The target was maleylacetoacetate isomerase from Pseudomonadota.

Target sequence: MQLYNTFISSASYRVRIALNLKGVAYEYVSVNPLKGDNLKPEYLSVNPQGLIPTLVDGQNTLTQSLAIMEYLEETHPEPPLLPADPVGRARVRALSLVPACEMHPVYTPRVRQYLANELGLDQETSIAFGGHWIGLGFGTLESQLKDSPHTGMFCHGDRPTLADVCLVPQLFIARVVQADVSPYPTLLRIEEACLALPEFKAAHPDNQPDAPADD

Starting minibinder sequence: GGDYRRPITEKDVKEIIAILKRRKKKNGFNKKELKYYLFLILELFTDDEEYQKYAKIIYQAIKEMK

Computed backbone of the complex, before any changes:
């Protein structure tokens, strides 16, 4: 399998975690947005959206991090990232969709570029815009997880699910864009539990081949 | 469509360094977090000769903050 991604992309980070949890080896193919590599003809022939990540599995080209992870759940069902019961599956998916559909798309690189360069927003105003939607998403997640009997060590019970796989990258990018995550103690507890696992550690942006040197 | 980057200018460099200094003071952000924030800011600009020159200057400024 080949994963077209970059270290700092939260959607990329989701797929790296999922591949690691499934025990699936993959080739790390760096697509550098700072160089515009995602918009060059050679990448657009792989993914016409110009977005990352893209997973190539043999002759199958898969886009959209949630669709990729559902594909991995079907092709590599063990260990599962969804519970077996329909209500639990719906809960895990609904929790996953908050980061993936309500938070991340509102403040992606192309949205930040458009706000700054087409609409003329200064960086402090742009960060305030992103922080508003991030705060609403995390507030929803905190409330739903805090008061649910289905919340365990992780978002749903005592094993990581798609919900955890979406949550941890969103918390990472929230800190990068300077959003305050301190109001969300349940999310932070779950993040700590996830980051204690080798699969989440290995997927962390700091540990990728295209991450900048620490010094 | 979908490439909203623009050329970086010397004014942008000064503004970016000022923002990074304020954020380092606020909430105690560490050097690594400032680097990641810099990468998100640098995504606003086209990758040309001036960009590579100014990106190195800004990156060096982060290193010298700690």
């Amino acid at each position: 399998m080949q994963l077209y991604n970059t270290f700092i992309s939260s959607a990329s980070y989701r797929v790296r975690i999922a591949l690691n949890l499934k025990g699936v080896a993959y080739e790390y193919v760096s697509v550098n947005p700072l160089k515009g590599d995602n918009l060059k003809p050679e990448y657009l022939s792989v993914n016409p959206q110009g977005l990352i990540p893209t997973l190539v599995d043999g002759q199958n080209t898969l886009t959209q991090s949630l669709a990729i992870m559902e594909y991995l759940e079907e092709t590599h069902p063990e260990p599962p990232l969804l519970p077996a019961d329909p209500v639990g599956r719906a809960r895990v998916r609904a929790l996953s969709l908050v980061p993936a559909c309500e938070m991340h798309p509102v403040y992606t690189p192309r949205v930040r570029q458009y706000l700054a360069n087409e609409l003329g927003l200064d960086q402090e105003t742009s960060i305030a815009f992103g922080g508003h939607w991030i705060g609403l998403g995390f507030g929803t997640l905190e409330s739903q997880l805090k008061d649910s009997p289905h919340t365990g060590m992780f978002c749903h019970g005592d094993r990581p699910t798609l919900a955890d796989v979406c949550l941890v990258p969103q918390l990472f990018i929230a800190r990068v864009v300077q959003a305050d995550v301190s109001p969300y103690p349940t999310l932070l507890r779950i993040e700590e539990a996830c980051l204690a696992l080798p699969e989440f550690k290995a997927a962390h942006p700091d540990n990728q081949p295209d991450a900048p040197a620490d010094d | 469509g979908g490439d909203y980057r623009r050329p970086i200018t010397e004014k942008d460099v000064k503004e970016i360094i000022a923002i990074l200094k304020r954020r380092k003071k606020k909430n105690g952000f560490n050097k690594k977090e400032l680097k990641y924030y810099l990468f998100l800011i640098l995504e606003l600009f086209t990758d040309d000769e001036e960009y590579q020159k100014y990106a190195k200057i800004i990156y060096q400024a982060i290193k010298e903050m700690k």

Every structure and effect described here was a computational prediction, and none was confirmed by experiment.

## Round 1: D47P

D47P replaced the binder's Asp47, a loop residue that rested against the target's Lys35. The predicted interaction with the target benefited, and this variant became the parent sequence. Pro47 lay against the target's Gly36, while the binder's Tyr51 gained contact with target Leu34 and its Asp3 lost contact with target Leu39. Proline restricts the backbone, so it may have steadied the loop in a shape that suited this surface.

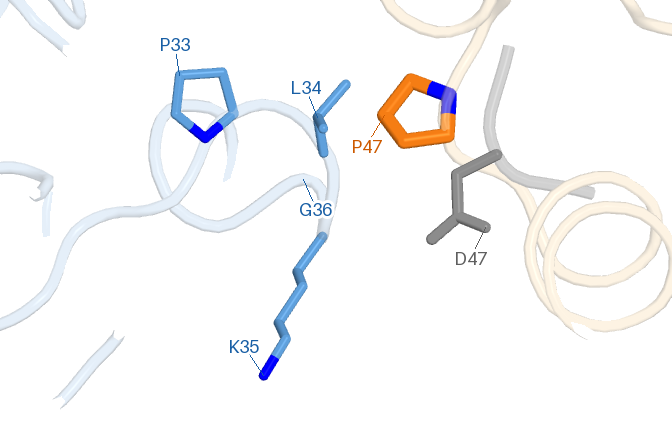
D47P beside target residues Leu34, Lys35 and Gly36, with the old side chain in gray, the new one in orange and the target's residues in blue. Here and below, any dashes link polar atoms that lie close in one sampled model; the description keeps to bonds found in a majority of the models.

## Round 2: F29L

F29L exchanged an aromatic ring for a smaller aliphatic side chain at a binder loop position with no consistent target contact. The variant showed essentially unchanged predicted binding, and the parent sequence was kept. Leu29 only grazed the target's Gln178, and contacts elsewhere were both gained and lost. In this background, neither side chain seemed to engage the target enough to matter.

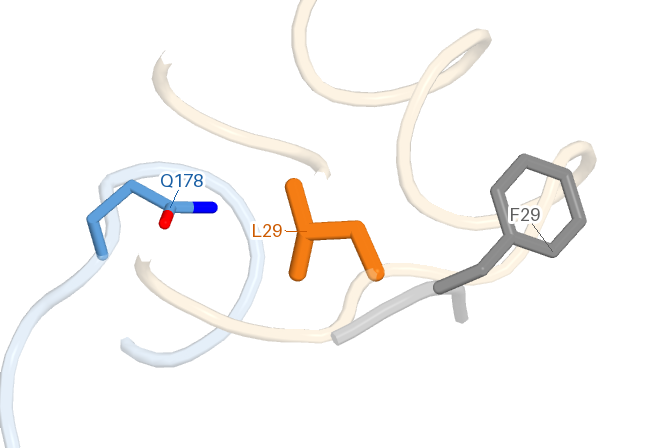
F29L near the target's Gln178, with the parent laid onto the variant's pose.

## Round 3: R6L

Arg6, in the binder's N-terminal loop, lay against the target's Asn117 and hydrogen-bonded to it. With R6L, binding was predicted to be far poorer, and the mutation was dropped. The variant could not be placed reliably on the target, so its contacts were unknown. A shorter, purely hydrophobic side chain was plausibly a poor substitute for a long, charged one beside a polar amide.

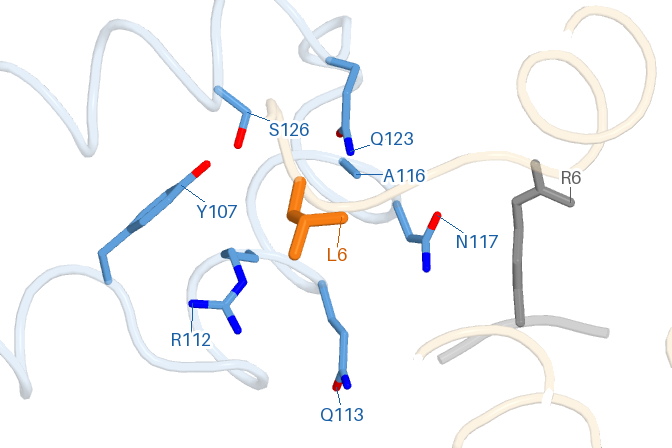
R6L laid onto the parent's pose, near target residues Gln113, Ala116 and Asn117.

## Round 4: Y4R

In the same binder loop, Tyr4 packed against the target's Gln113, Tyr114 and Glu118 and made a backbone hydrogen bond to its Asn117. Upon Y4R, the complex was predicted to form far less readily, so tyrosine stayed. Arg4 made backbone hydrogen bonds to target Gln113 and Asn117 and still met Glu118, but the packing against Gln113 and Tyr114 was gone. A positive charge near a glutamate apparently could not make up for the broad surface of the ring.

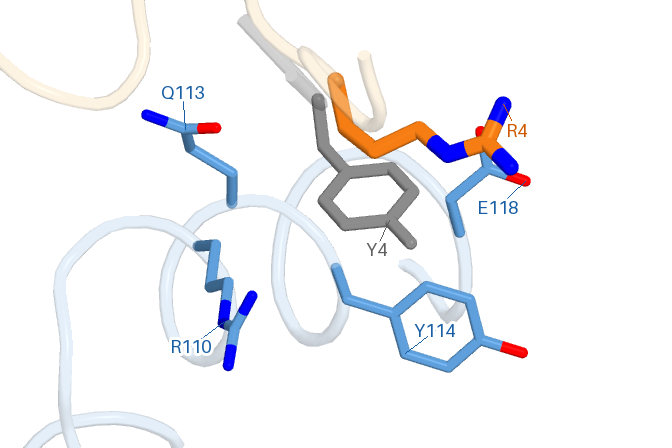
Y4R among target residues Arg110, Gln113, Tyr114 and Glu118.

## Round 5: R5S, Y37L and L40M

This round combined R5S in the binder's N-terminal loop with Y37L and L40M in its second helix. Arg5 had touched the target's Gln113 and hydrogen-bonded to its Pro33 backbone. Tyr37 had contacted target Gln123 and Gln178, and Leu40 had contacted target Arg112, Ile127 and Val177.

The variant was predicted to bind more loosely and was set aside. Ser5 made only a backbone hydrogen bond to target Gln113, Leu37 skimmed the surface, and Met40 lay against target Arg112, Val176 and Val177. The smaller side chains at positions 5 and 37 may have cost useful contact, but the three effects could not be separated.

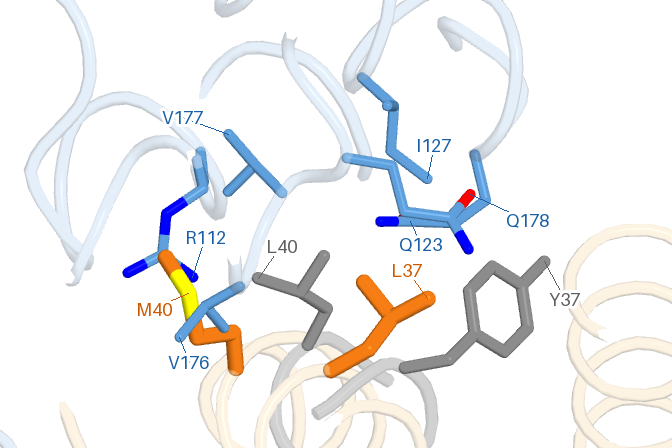
L40M and Y37L with target residues Arg112, Gln123, Ile127 and Val176 to Gln178.

## Round 6: Y4F

Y4F removed just the hydroxyl from the binder's Tyr4, the loop residue lying against target Gln113, Tyr114 and Glu118. The predicted interaction suffered greatly, and the parent sequence was retained. No trustworthy pose emerged for the variant. The hydroxyl may have suited these polar surroundings, but Tyr4's modelled hydrogen bond was a backbone one, so the contacts did not explain so large a loss.

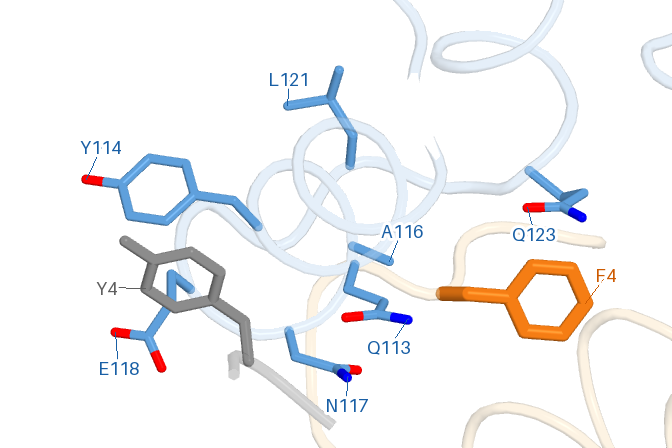
Y4F laid onto the parent's pose, beside target residues Gln113, Tyr114, Asn117 and Glu118.

## Round 7: R6P

R6P put proline in place of the binder's Arg6, the loop residue hydrogen-bonded to target Asn117. The variant showed far poorer predicted binding and was discarded. As with leucine, its placement on the target was uncertain. Both substitutions removed a long, positively charged side chain, which suggested a shared cause, although proline may also have distorted the loop.

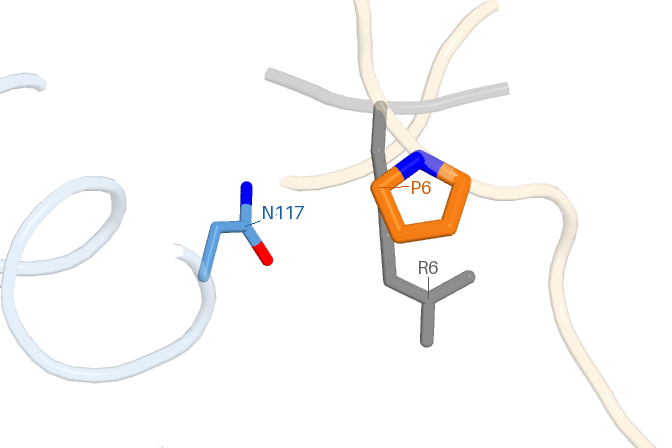
R6P next to the target's Asn117.

## Round 8: L40I

Leu40, in the binder's second helix, sat against the target's Arg112, Ile127 and Val177. When L40I was made, computed binding was far poorer, and leucine was kept. Ile40 contacted target Ile8 and Leu34 instead. Isoleucine has the same size as leucine but branches closer to the backbone, so the site probably depended on side-chain shape and reach as well as hydrophobicity.

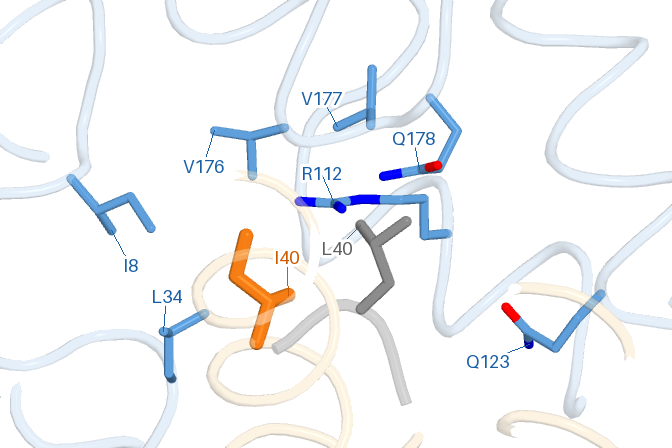
L40I among target residues Ile8, Leu34, Arg112 and Val177.

## Round 9: G2W, D3Y and Y36A

G2W and D3Y enlarged two binder loop residues that had only brushed target Arg110 and Gln113, respectively. Y36A removed a ring in the second helix that had packed against target Phe172 and Val176. Upon these mutations, the complex was predicted to form far less readily, and none was carried forward.

Trp2 reached target Leu39, Tyr3 remained marginal, and Ala36 kept target Val176 but lost Phe172. The salt bridge from binder Lys32 to target Asp206 also disappeared. Stripping a ring from a hydrophobic patch was a plausible cause, though Y36A was never tested alone.

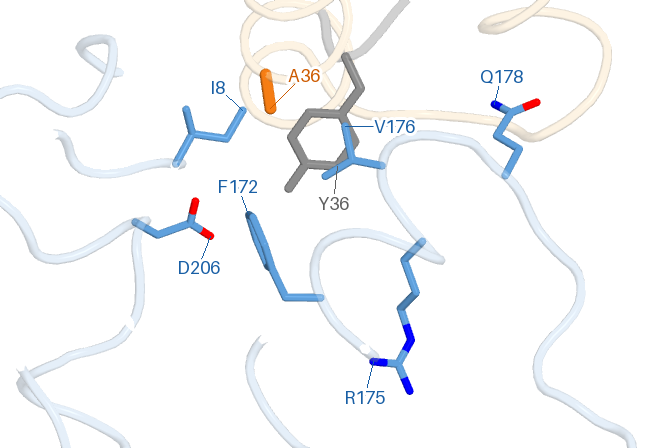
Y36A with target residues Ile8, Phe172, Val176 and Asp206.

## Round 10: Y4I

Y4I placed a branched aliphatic side chain where the binder's Tyr4 had met target Gln113, Tyr114 and Glu118. This variant was predicted to bind more loosely and was not adopted. Ile4 preserved the packing against Gln113 and Tyr114 and the backbone hydrogen bond to target Asn117, but no longer reached Glu118. That partial coverage might explain a milder loss than with arginine, though not why phenylalanine had fared so badly.

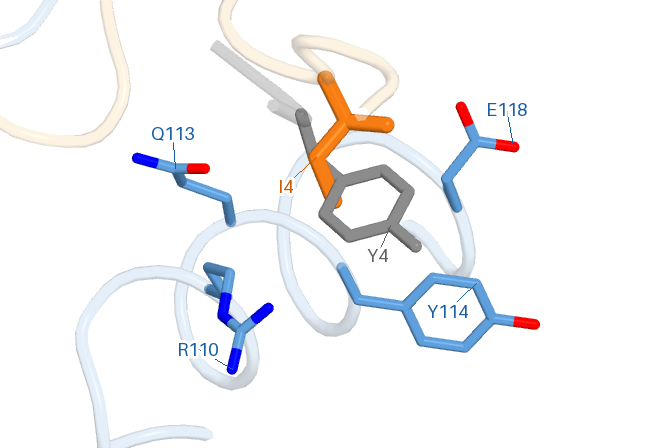
Y4I beside target residues Arg110, Gln113, Tyr114 and Glu118.

## Round 11: Y4R, K32R and K63R

Here Y4R, at the loop position facing target Gln113, Tyr114 and Glu118, was combined with K32R and K63R. The binder's Lys32, in the second helix, had formed a salt bridge with target Asp206, and its Lys63, in the third, had lightly touched target Asp215. The predicted interaction suffered heavily, leaving the parent sequence in place.

The binder shifted on the target. Arg32 maintained the salt bridge and Arg63 found no stable partner, while Arg4 made only faint contact and binder Arg6 let go of target Asn117. Given round 4, Y4R could have been enough to cause the loss.

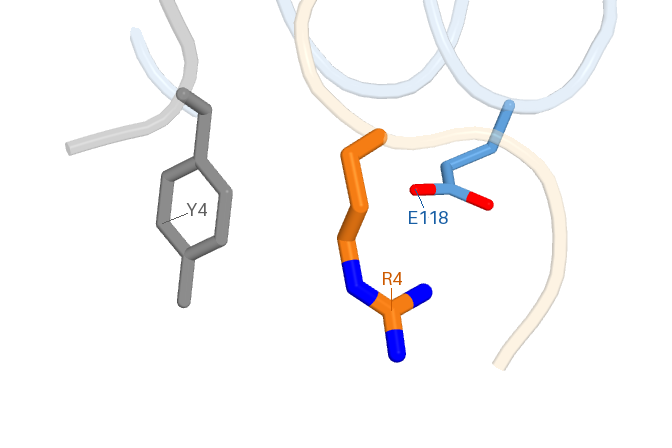
Y4R near the target's Glu118, with the parent laid onto the variant's pose.

## Round 12: I19F, N27Y and Y37L

I19F and N27Y introduced rings at two positions in the binder's first helix that had lacked consistent target contact. Y37L replaced the second-helix tyrosine that had rested on target Gln123 and Gln178. The variant showed better predicted binding, and all three mutations entered the parent sequence.

Phe19 packed against target Gln123, Glu124 and Ile127, Tyr27 met target Gln178, and Leu37 made only glancing contacts. The binder's Arg22 gained a salt bridge with target Glu124, and its Arg23 and Phe29 settled against Gln178. Broader engagement of the first helix probably outweighed the packing lost at positions 37, 40 and 47, but no single mutation could be credited.

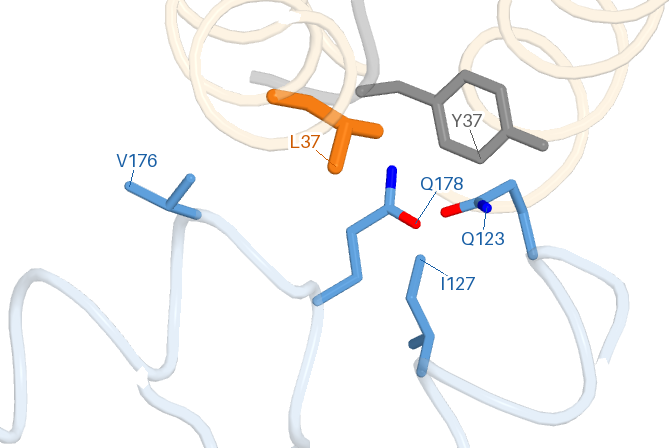
Y37L with target residues Gln123, Ile127, Val176 and Gln178.

## Round 13: L42W

Leu42, in the binder's second helix, lay against the target's Leu34. With L42W, binding was expected to be poorer, and the mutation was left out. Trp42 still contacted only Leu34, while binder Phe39 lost target Thr6 and Pro33, and binder Leu40 traded target Ile8 for Val177. The bulky indole may have disturbed its neighbours' packing without finding a new partner of its own.

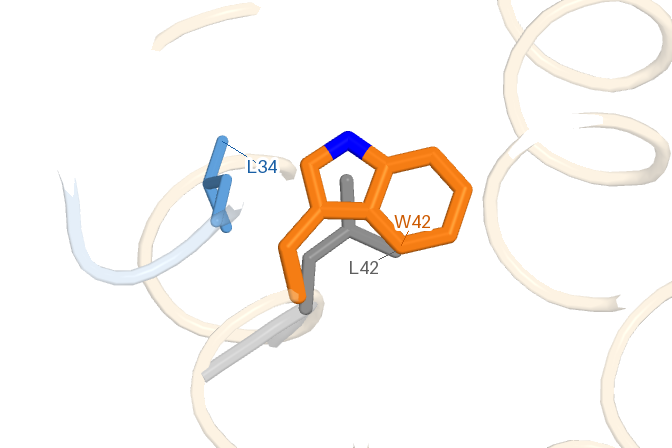
L42W against the target's Leu34.

## Round 14: G1D, F29Q and L42V

G1D changed the binder's first residue, which had grazed target Arg110. F29Q altered the loop residue now resting on target Gln178, and L42V shortened the helical residue facing target Leu34. Upon these mutations, the complex was predicted to form less readily, so the parent sequence stood.

Asp1 had no lasting contact, while Gln29 and Val42 kept their predecessors' partners. Elsewhere, binder Arg22, Arg23 and Phe39 lost interactions with target Glu124, Gln178 and Thr6, respectively. The cost therefore seemed indirect and could not be assigned to one mutation.

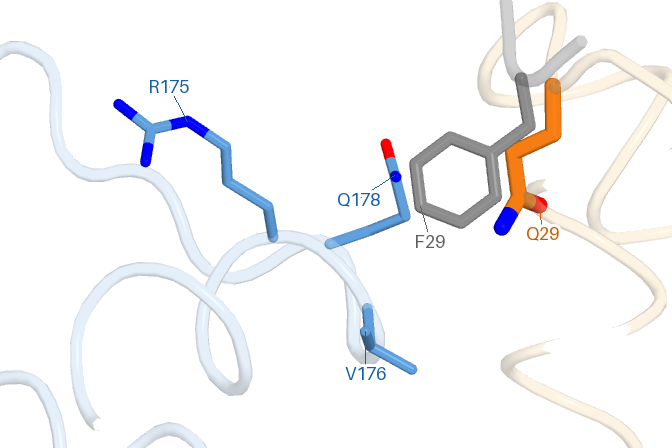
F29Q near target residues Arg175, Val176 and Gln178.

## Round 15: R5M

R5M swapped the binder's Arg5, a loop residue lying along target Gln113, for a flexible but uncharged side chain. The variant was predicted to hold the target more loosely and was not kept. Met5 still met Gln113, and binder Pro47 gained contacts, but binder Phe39 lost target Thr6 and Pro33, and binder Lys35 lost target Pro212. Arginine may have helped to seat the binder as a whole, although its local contacts did not reveal how.

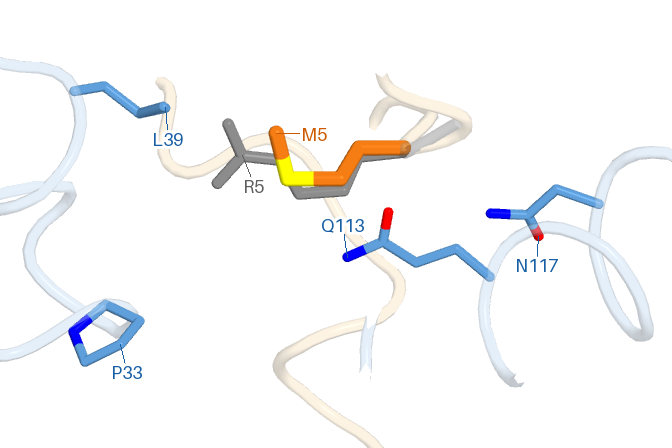
R5M among target residues Pro33, Leu39, Gln113 and Asn117.

## Round 16: F29L

F29L was made again, this time in a parent sequence whose loop residue Phe29 packed against target Gln178. The predicted interaction benefited, and the mutation was carried forward. Leu29 touched the same glutamine, and nothing changed elsewhere, so the contacts offered no direct explanation. Perhaps the smaller side chain fitted better once the binder's Arg23 and Tyr27 also packed around Gln178. The contrast with round 2 showed that a mutation's predicted effect could depend on the rest of the sequence.

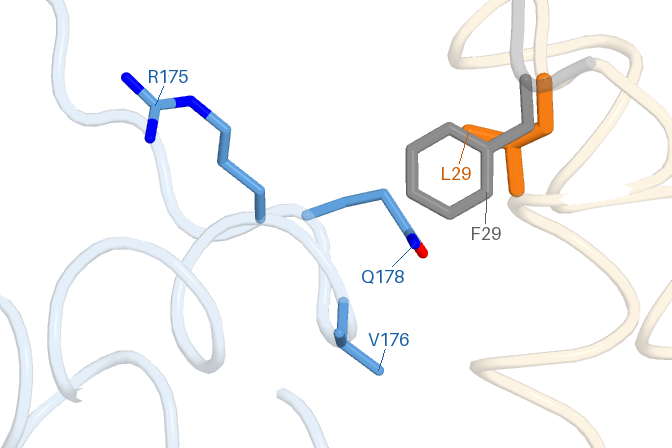
F29L beside target residues Arg175, Val176 and Gln178.

## Round 17: R6K

R6K substituted lysine for the binder's Arg6, the loop residue that both touched and hydrogen-bonded to target Asn117. The variant showed about the same predicted binding, and the parent sequence was retained. Lys6 lay against Asn117 without the hydrogen bond. Together with the leucine and proline results, this suggested that length and positive charge mattered more than that particular bond.

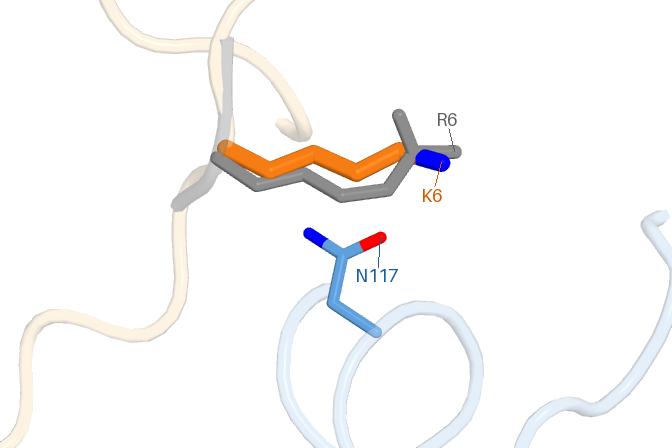
R6K next to the target's Asn117.

## The final design and what the predictions favored

The best design was the round 16 variant, which carried I19F, N27Y, F29L, Y37L and D47P. Its predicted binding was far better than that of the starting minibinder, and its interface was modelled with confidence.

Final sequence: GGDYRRPITEKDVKEIIAFLKRRKKKYGLNKKELKYLLFLILELFTPDEEYQKYAKIIYQAIKEMK

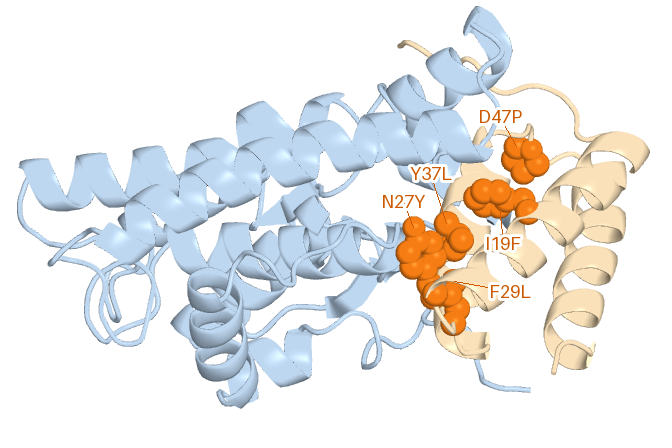
The whole final complex, with the target in pale blue, the binder in pale orange and the side chains that differ from the start as orange spheres.

In the binder's N-terminal loop, the predictions favored tyrosine at position 4, spread across target Gln113, Tyr114 and Glu118. They preferred arginine at position 5 and a long, positive side chain, either arginine or lysine, at position 6 beside target Asn117.

In the second helix, they favored leucine at position 40, against target Ile8, Arg112 and Val176, and at position 42, against target Leu34. The rings of binder Tyr36 and Phe39 covered a largely hydrophobic surface that included target Phe7 and Ile8, while binder Lys32 and Glu43 formed salt bridges with target Asp206 and Arg112. None of these four was mutated alone, so their value was inferred mainly from the modelled contacts.

The predicted gains came from positions around this core: proline at 47, aromatic residues at 19 and 27 together with leucine at 37, and, in that setting, leucine at 29 beside target Gln178. The predictions argued against replacing the binder's Tyr4, even with phenylalanine, and against uncharged side chains at 5 or 6, isoleucine at 40 and a bulky ring at 42.